The target is the circadian clock protein KaiB from Persicimonas caeni: MSVNVNSASDVSTSSKNLHVAGDTPAGTRPMNKPSDQTLQLRLYVAPNSRASTLARRNLETALDILQPHEADVEVVDVTEHPRRAARDGALVTPLLVRVQPEPRRKVGGTLEDQKSLLAVLSGLS

The starting binder is a nanobody: QVQLVESGGGLVQTGGSLRLSCAASGRTSSIVKMGWFRQAPGKEREFVSSIVLLVDETFYANSVKGRFTISRDNAKNTVYLQMNSLKAEDTAVYYCAALVLIPVSSDEPELIDYWGQGTQVTVSS

Predicted complex (target, then binder):
Amino acid sequence: MSVNVNSASDVSTSSKNLHVAGDTPAGTRPMNKPSDQTLQLRLYVAPNSRASTLARRNLETALDILQPHEADVEVVDVTEHPRRAARDGALVTPLLVRVQPEPRRKVGGTLEDQKSLLAVLSGLS
Amino acid sequence: QVQLVESGGGLVQTGGSLRLSCAASGRTSSIVKMGWFRQAPGKEREFVSSIVLLVDETFYANSVKGRFTISRDNAKNTVYLQMNSLKAEDTAVYYCAALVLIPVSSDEPELIDYWGQGTQVTVSS
Repeated sequence: MSVNVNSASDVSTSSKNLHVAGDTPAGTRPMNKPSDQTLQLRLYVAPNSRASTLARRNLETALDILQPHEADVEVVDVTEHPRRAARDGALVTPLLVRVQPEPRRKVGGTLEDQKSLLAVLSGLS
Repeated sequence: QVQLVESGGGLVQTGGSLRLSCAASGRTSSIVKMGWFRQAPGKEREFVSSIVLLVDETFYANSVKGRFTISRDNAKNTVYLQMNSLKAEDTAVYYCAALVLIPVSSDEPELIDYWGQGTQVTVSS
């Protein structure tokens, strides 16, 4: 049983937030982050959850601000992977787990506090 | 609406030092990251350094690590790039950039880049 979904906009059209005061040349990506730190994250989510949608978007925004040189981000649906969720303590979603850098850190909720989220992602807390 | 004005460029001998400044004005409270890029003649613009303002985390391209230092003043509207041990390869137009976070909808914040007009740095051998 599958239904053709005329989805409004889950498709890959990214919004381009282009510069206003000047031009952003093609190929101006940062070459390397000064830190050689590897960022490894898991975000536990539930399907059809507004809180999970907000957490995912807030994480994406924070990563766009930080632009880590090397990051491994995994979004984990707890209904599909209940044993993994239990092992990481994702009893309530959404839950962000920073696996690297050590020590492990866990942040629950919608991740709406950008300063705290950036501090966790940059290894400062 | 953010405006960026660079200053401090000039001519310097190899091994010398310069200090660039970038003053931001306008809606500066929405700036989440500031940085420096450079473009040498005939080359693509490349990342030099940045600072994430909410957490004061700094980043450097490998080619400038240990020689350049990004900082900001207490007003948080001006960033500096201290450039030491300058090499001929550092000759370029240096651009200040600011990343602004704008909530354009309830669920989808946008990041917008603003750029200065650039300041010339010339390192003579």

The site centers on two helical stretches of KaiB. The binder's CDR1 and CDR3 loops meet the one around target Thr61, Asp64 and Ile65, while CDR2 covers the one around target Lys115, Leu118 and Ser122. Residues are numbered sequentially along each chain, not by an antibody scheme. All structures and outcomes here are computed predictions about the interface, not measurements. Each round changes the best binder so far, called the incumbent.

## Round 1: Thr58→Pro/Pro109→Asn

Thr58 in CDR2 has no stable target contact, and Pro109 in CDR3 grazes target Thr61. The double change is predicted to be about neutral for binding, so the incumbent stays. Asn109 hydrogen-bonds to target Thr61 and binder Ser106 gains a backbone hydrogen bond to target Arg57, but binder Leu99 leaves target Ile65. These effects may cancel.

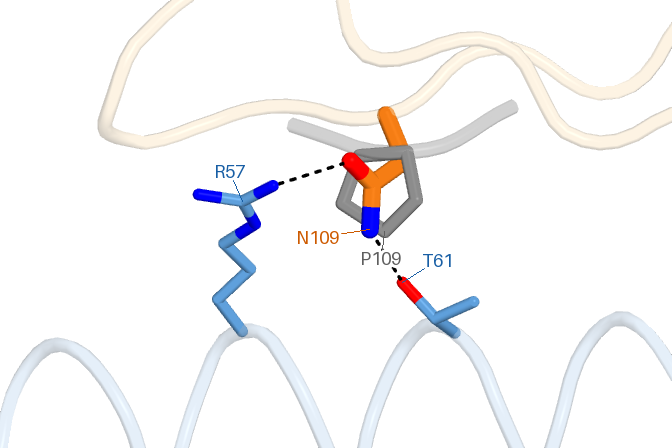
Pro109→Asn with target Arg57 and Thr61, showing the old side chain in gray, the new in orange and target residues in blue. Throughout, dashed lines are the polar contacts of just the one model drawn; the text follows the consensus of the predictions, so the two can differ.

## Round 2: Thr58→Arg/Tyr114→Phe

Neither Thr58 nor CDR3's Tyr114 consistently touches the target. Introducing this pair greatly decreases predicted affinity, and it is dropped. No reliable binding pose emerges, and the old contacts do not explain why.

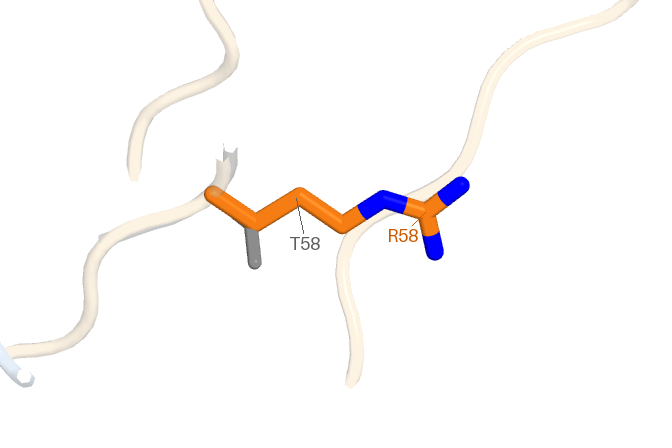
Thr58→Arg overlaid on the incumbent's pose, with no target residue near enough to draw.

## Round 3: Glu57→Leu/Asp113→Met

Glu57 in CDR2 hydrogen-bonds to target Ser122, while Asp113 in CDR3 has no lasting target contact. With these changes, predicted affinity rises sharply, and the variant becomes the incumbent.

The binder shifts, leaving Leu57 brushing target Leu66 and Ser122, Met113 without a stable partner, and binder Leu99 off target Ile65. These contacts hardly explain the gain. Shedding two negative charges may make the binder's surface less costly to bury.

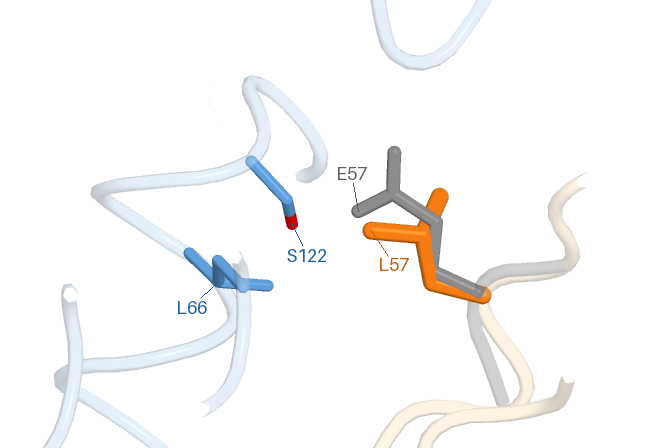
Glu57→Leu with target Leu66 and Ser122, the old binder overlaid on the new pose.

## Round 4: Val52→Trp/Leu111→Pro

Val52 in CDR2 lightly touches target Ile65, Leu66 and Leu118, and Leu111 in CDR3 rests against target Asp64 and Ile65. The computed verdict on binding is strongly unfavorable, and the incumbent stands. The variant finds no convincing pose. Tryptophan may be too bulky here, or proline may distort CDR3.

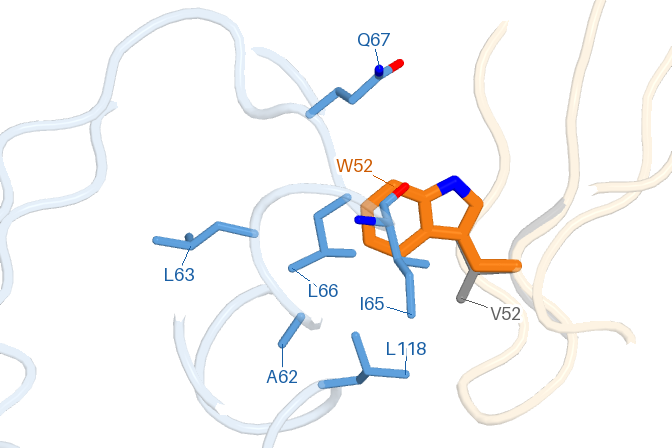
Val52→Trp overlaid on the incumbent's pose, among target residues including Ile65, Leu66 and Leu118.

## Round 5: Phe59→Met/Leu111→Ala

Phe59 in CDR2 grazes target Ser35, while Leu111 covers target Asp64 and Ile65. The pair is predicted to hurt binding badly and is discarded.

Met59 only brushes target Leu66, and Ala111 loses contact. As the pose shifts, binder Leu101 moves from target Thr61 to Ile65, and binder Asp107 loses its backbone hydrogen bond to target Arg57. Alanine is probably too short to anchor CDR3.

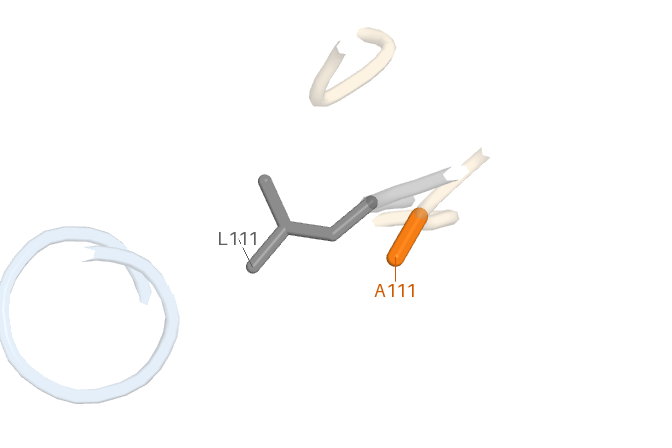
Leu111→Ala, the old binder overlaid on the new pose, with no target residue near enough to draw.

## Round 6: Phe59→Trp/Leu101→Arg

Phe59 skims target Ser35, and Leu101 in CDR3 lies against target Thr61. Introducing these changes decreases modelled affinity, so neither is kept. In a shifted pose, Trp59 settles on target Leu66, but Arg101 only grazes target Asn58, Thr61 and Gln114. Trading compact leucine for a flexible, charged chain may cost more than tryptophan adds.

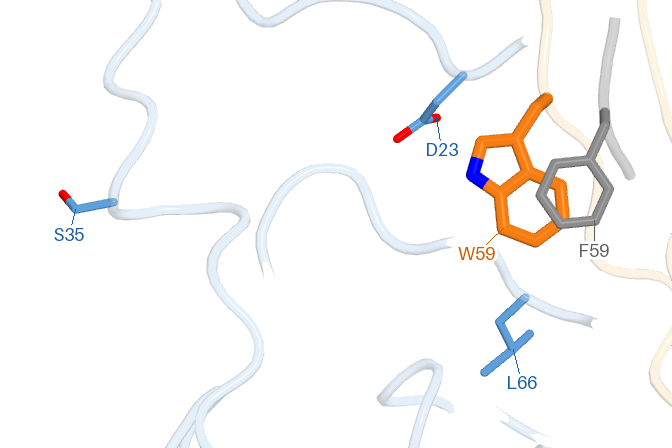
Phe59→Trp with target Asp23, Ser35 and Leu66.

## Round 7: Lys33→Arg/Val55→Leu

Lys33 in CDR1 hydrogen-bonds to the backbone of target Ile65, and Val55 in CDR2 sits on target Leu118. With the binder so modified, predicted affinity falls steeply, and the incumbent remains. No dependable pose is found. Both changes preserve chemical class, so shape may be the problem: arginine's broad tip, leucine's different branching, or both.

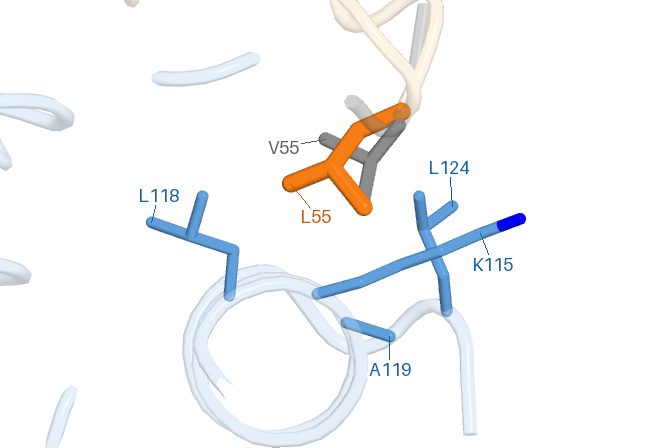
Val55→Leu overlaid on the incumbent's pose, with target Lys115, Leu118, Ala119 and Leu124.

## Round 8: Phe59→Leu/Leu111→Tyr

Phe59 lightly meets target Ser35, and Leu111 presses on target Asp64 and Ile65. The predicted effect on binding is unfavorable, and the pair is dropped.

The binder shifts, placing Leu59 against target Asn32, Lys33 and Pro34. Tyr111 contacts target Leu18 and Asp64, hydrogen-bonding to the latter, but no longer covers Ile65. That hydrophobic contact may be worth more than the additions.

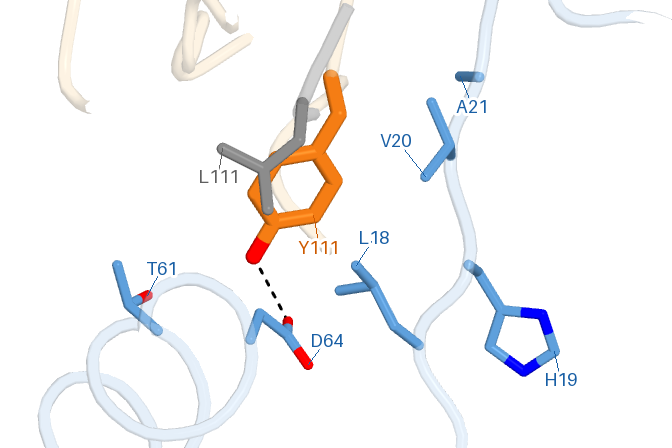
Leu111→Tyr with target residues including Leu18, Thr61 and Asp64, the old binder overlaid on the new pose.

## Round 9: Val52→Ile/Val55→Ile

Val52 just reaches target Ile65, Leu66 and Leu118, while Val55 rests on Leu118. The double change is predicted to help binding, giving a new incumbent.

Ile52 fits against target Ile65 and Leu66, and Ile55 spans target Leu118 and Leu124, although binder Leu54 leaves Leu118. Isoleucine keeps valine's branching and adds one carbon, which plausibly fills spare room. In this shifted pose, binder Met113 also lies against a target loop at Thr28 and Met31.

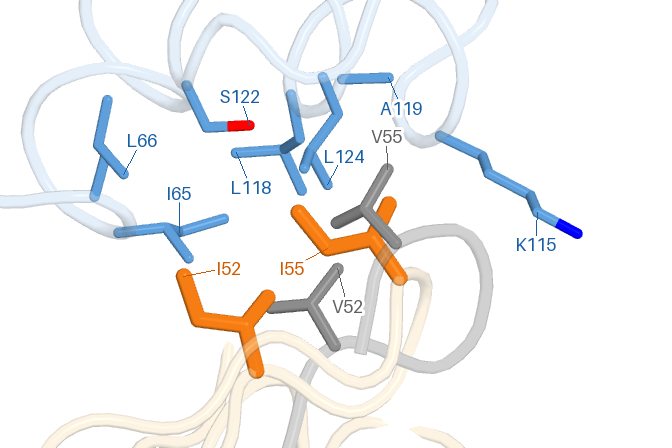
Val52→Ile/Val55→Ile with target residues including Ile65, Leu66, Leu118 and Leu124.

## Round 10: Leu57→Tyr/Met113→Ile

Leu57 brushes target Leu66 and Ser122, and Met113 contacts target Thr28 and Met31. Introducing the pair leaves predicted affinity essentially unchanged, so the incumbent stays. After a shift, Tyr57 nestles against target Pro30, Ser122 and Leu124, whereas Ile113 merely grazes target Val3, Asn17 and Leu18. Better packing at one position may offset poorer packing at the other.

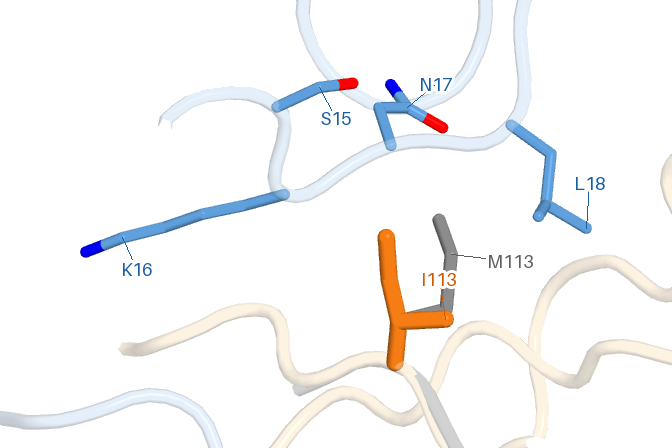
Met113→Ile with target Ser15, Lys16, Asn17 and Leu18, the old binder overlaid on the new pose.

## Round 11: Lys33→Asn/Met113→Asp

Binder Lys33 now leans on target Met31 and hydrogen-bonds to target Gln67 and the Ile65 backbone. Met113 covers target Thr28 and Met31. With these changes, computed affinity falls sharply, and neither is kept. No trustworthy pose results. Asparagine probably lacks lysine's reach, and charged aspartate would be a poor partner for target Met31.

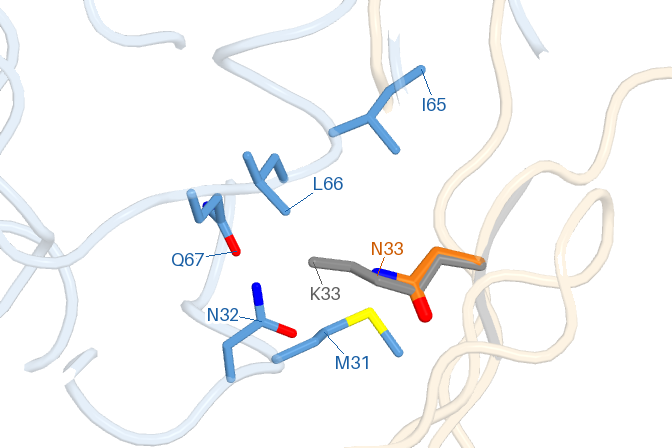
Lys33→Asn overlaid on the incumbent's pose, with target residues including Met31, Ile65 and Gln67.

## Round 12: Ile55→Val/Met113→Asp

Both changes restore starting residues. Ile55 contacts target Leu118 and Leu124, and Met113 contacts target Thr28 and Met31. The computed call on binding is unfavorable, and the incumbent holds.

In the shifted pose, Val55 only skims target Lys115, Leu118 and Ala119, and Asp113 has no stable partner, so lost hydrophobic packing is the likely cause. Round 11 shares Asp113 and fares worse, suggesting that binder Lys33 matters in its own right.

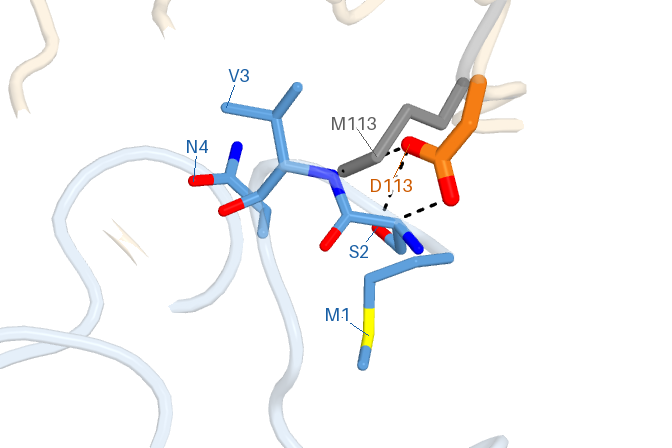
Met113→Asp with target Met1, Ser2, Val3 and Asn4, the old binder overlaid on the new pose.

## Round 13: Leu54→Arg/Ile112→Arg

Leu54 in CDR2 lies along target Gln114 and Lys115, while Ile112 in CDR3 has no consistent target contact. The pair is predicted to hurt binding severely and is discarded. The binder cannot be placed reliably. Arg54 may be repelled by target Lys115, or Arg112 may unsettle CDR3.

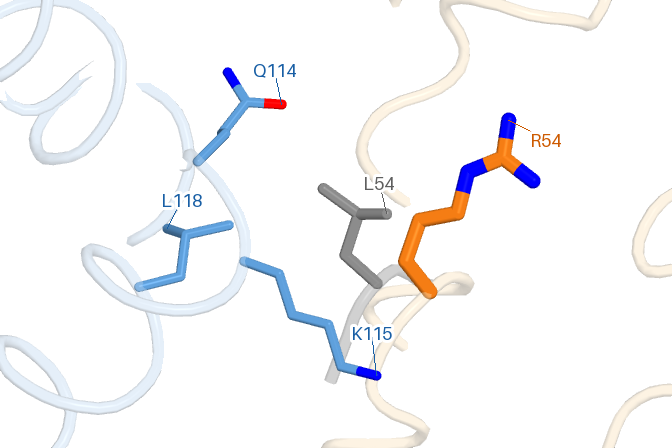
Leu54→Arg overlaid on the incumbent's pose, with target Gln114, Lys115 and Leu118.

## Round 14: Ser50→Tyr/Leu54→Gln

Ser50 in CDR2 touches target Met31 and hydrogen-bonds to target Asn32, while Leu54 rests on target Gln114 and Lys115. Introducing these changes lowers predicted affinity, so the incumbent remains. The binder adopts a different pose, with Tyr50 unengaged and Gln54 just brushing target Gln114, Lys115 and Leu118. Tyrosine may crowd out the target loop, and polar glutamine may pack less well than leucine.

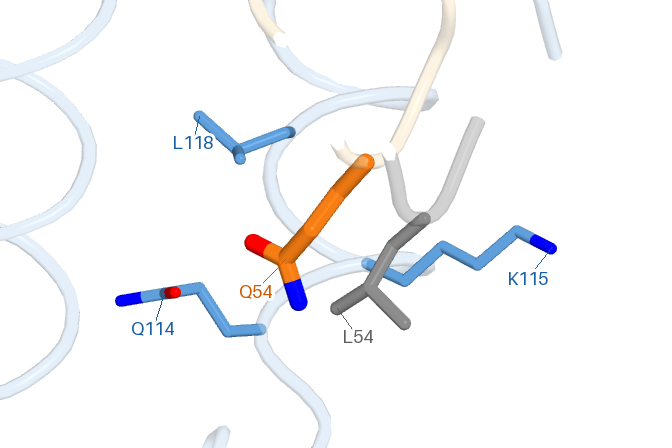
Leu54→Gln with target Gln114, Lys115 and Leu118.

## Round 15: Pro109→Asn/Met113→Leu

Pro109 grazes target Thr61, and Met113 sits on target Thr28 and Met31. With this pair, modelled affinity holds about steady, and the incumbent stays.

The pose shifts: Asn109 hydrogen-bonds to target Thr61, Leu113 contacts target Pro25 and Met31, and binder Asp107 forms a salt bridge with target Arg50. Leucine seems a fair substitute for methionine, while the polar bonds may only repay the cost of displacing water.

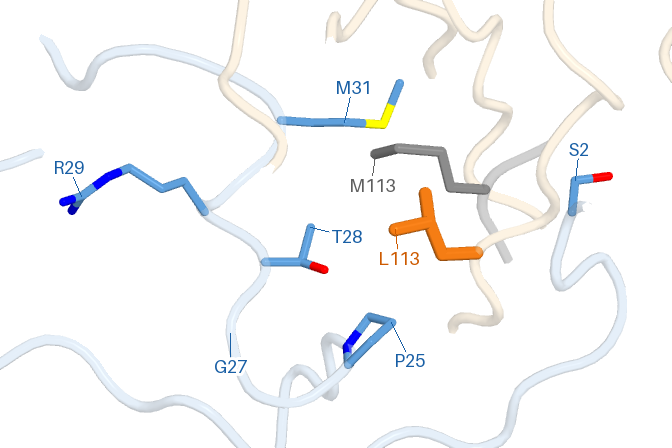
Met113→Leu with target residues including Pro25, Thr28 and Met31.

## The resulting design

The best design comes from round 9 and carries Val52→Ile/Val55→Ile/Glu57→Leu/Asp113→Met: QVQLVESGGGLVQTGGSLRLSCAASGRTSSIVKMGWFRQAPGKEREFVSSIILLIDLTFYANSVKGRFTISRDNAKNTVYLQMNSLKAEDTAVYYCAALVLIPVSSDEPELIMYWGQGTQVTVSS

It is predicted to bind far better than the starting nanobody, with moderate confidence in the modelled interface.

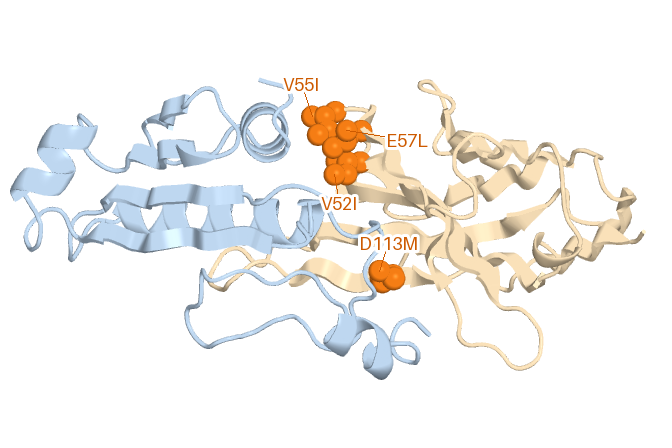
The final complex, with the target pale blue, the binder pale orange and side chains that differ from the start as orange spheres.

## What KaiB wants from a binder

Because changes come in pairs, preferences at single positions are inferences. The predictions favor medium-sized hydrophobic side chains on the helices: binder Ile52 on target Ile65 and Leu66, Ile55 on target Leu118 and Leu124, Leu54 along target Gln114 and Lys115, Leu101 on target Thr61, and Val32 and Leu111 on target Ile65.

They also favor keeping binder Lys33 for its long hydrogen-bonding reach, and a small Ser50 beside the target's Pro30–Asn32 loop, which framework Phe37 and Phe47 and CDR2's Phe59 also contact. Uncharged, largely hydrophobic residues suit binder positions 57 and 113.

The predictions argue against restoring acids there, placing charged or polar residues at 54 or 101, putting large rings at 50 or 52, or replacing Leu111. Extra hydrogen bonds bring no evident predicted gain, whereas a modest increase in hydrophobic bulk that preserves side-chain shape does.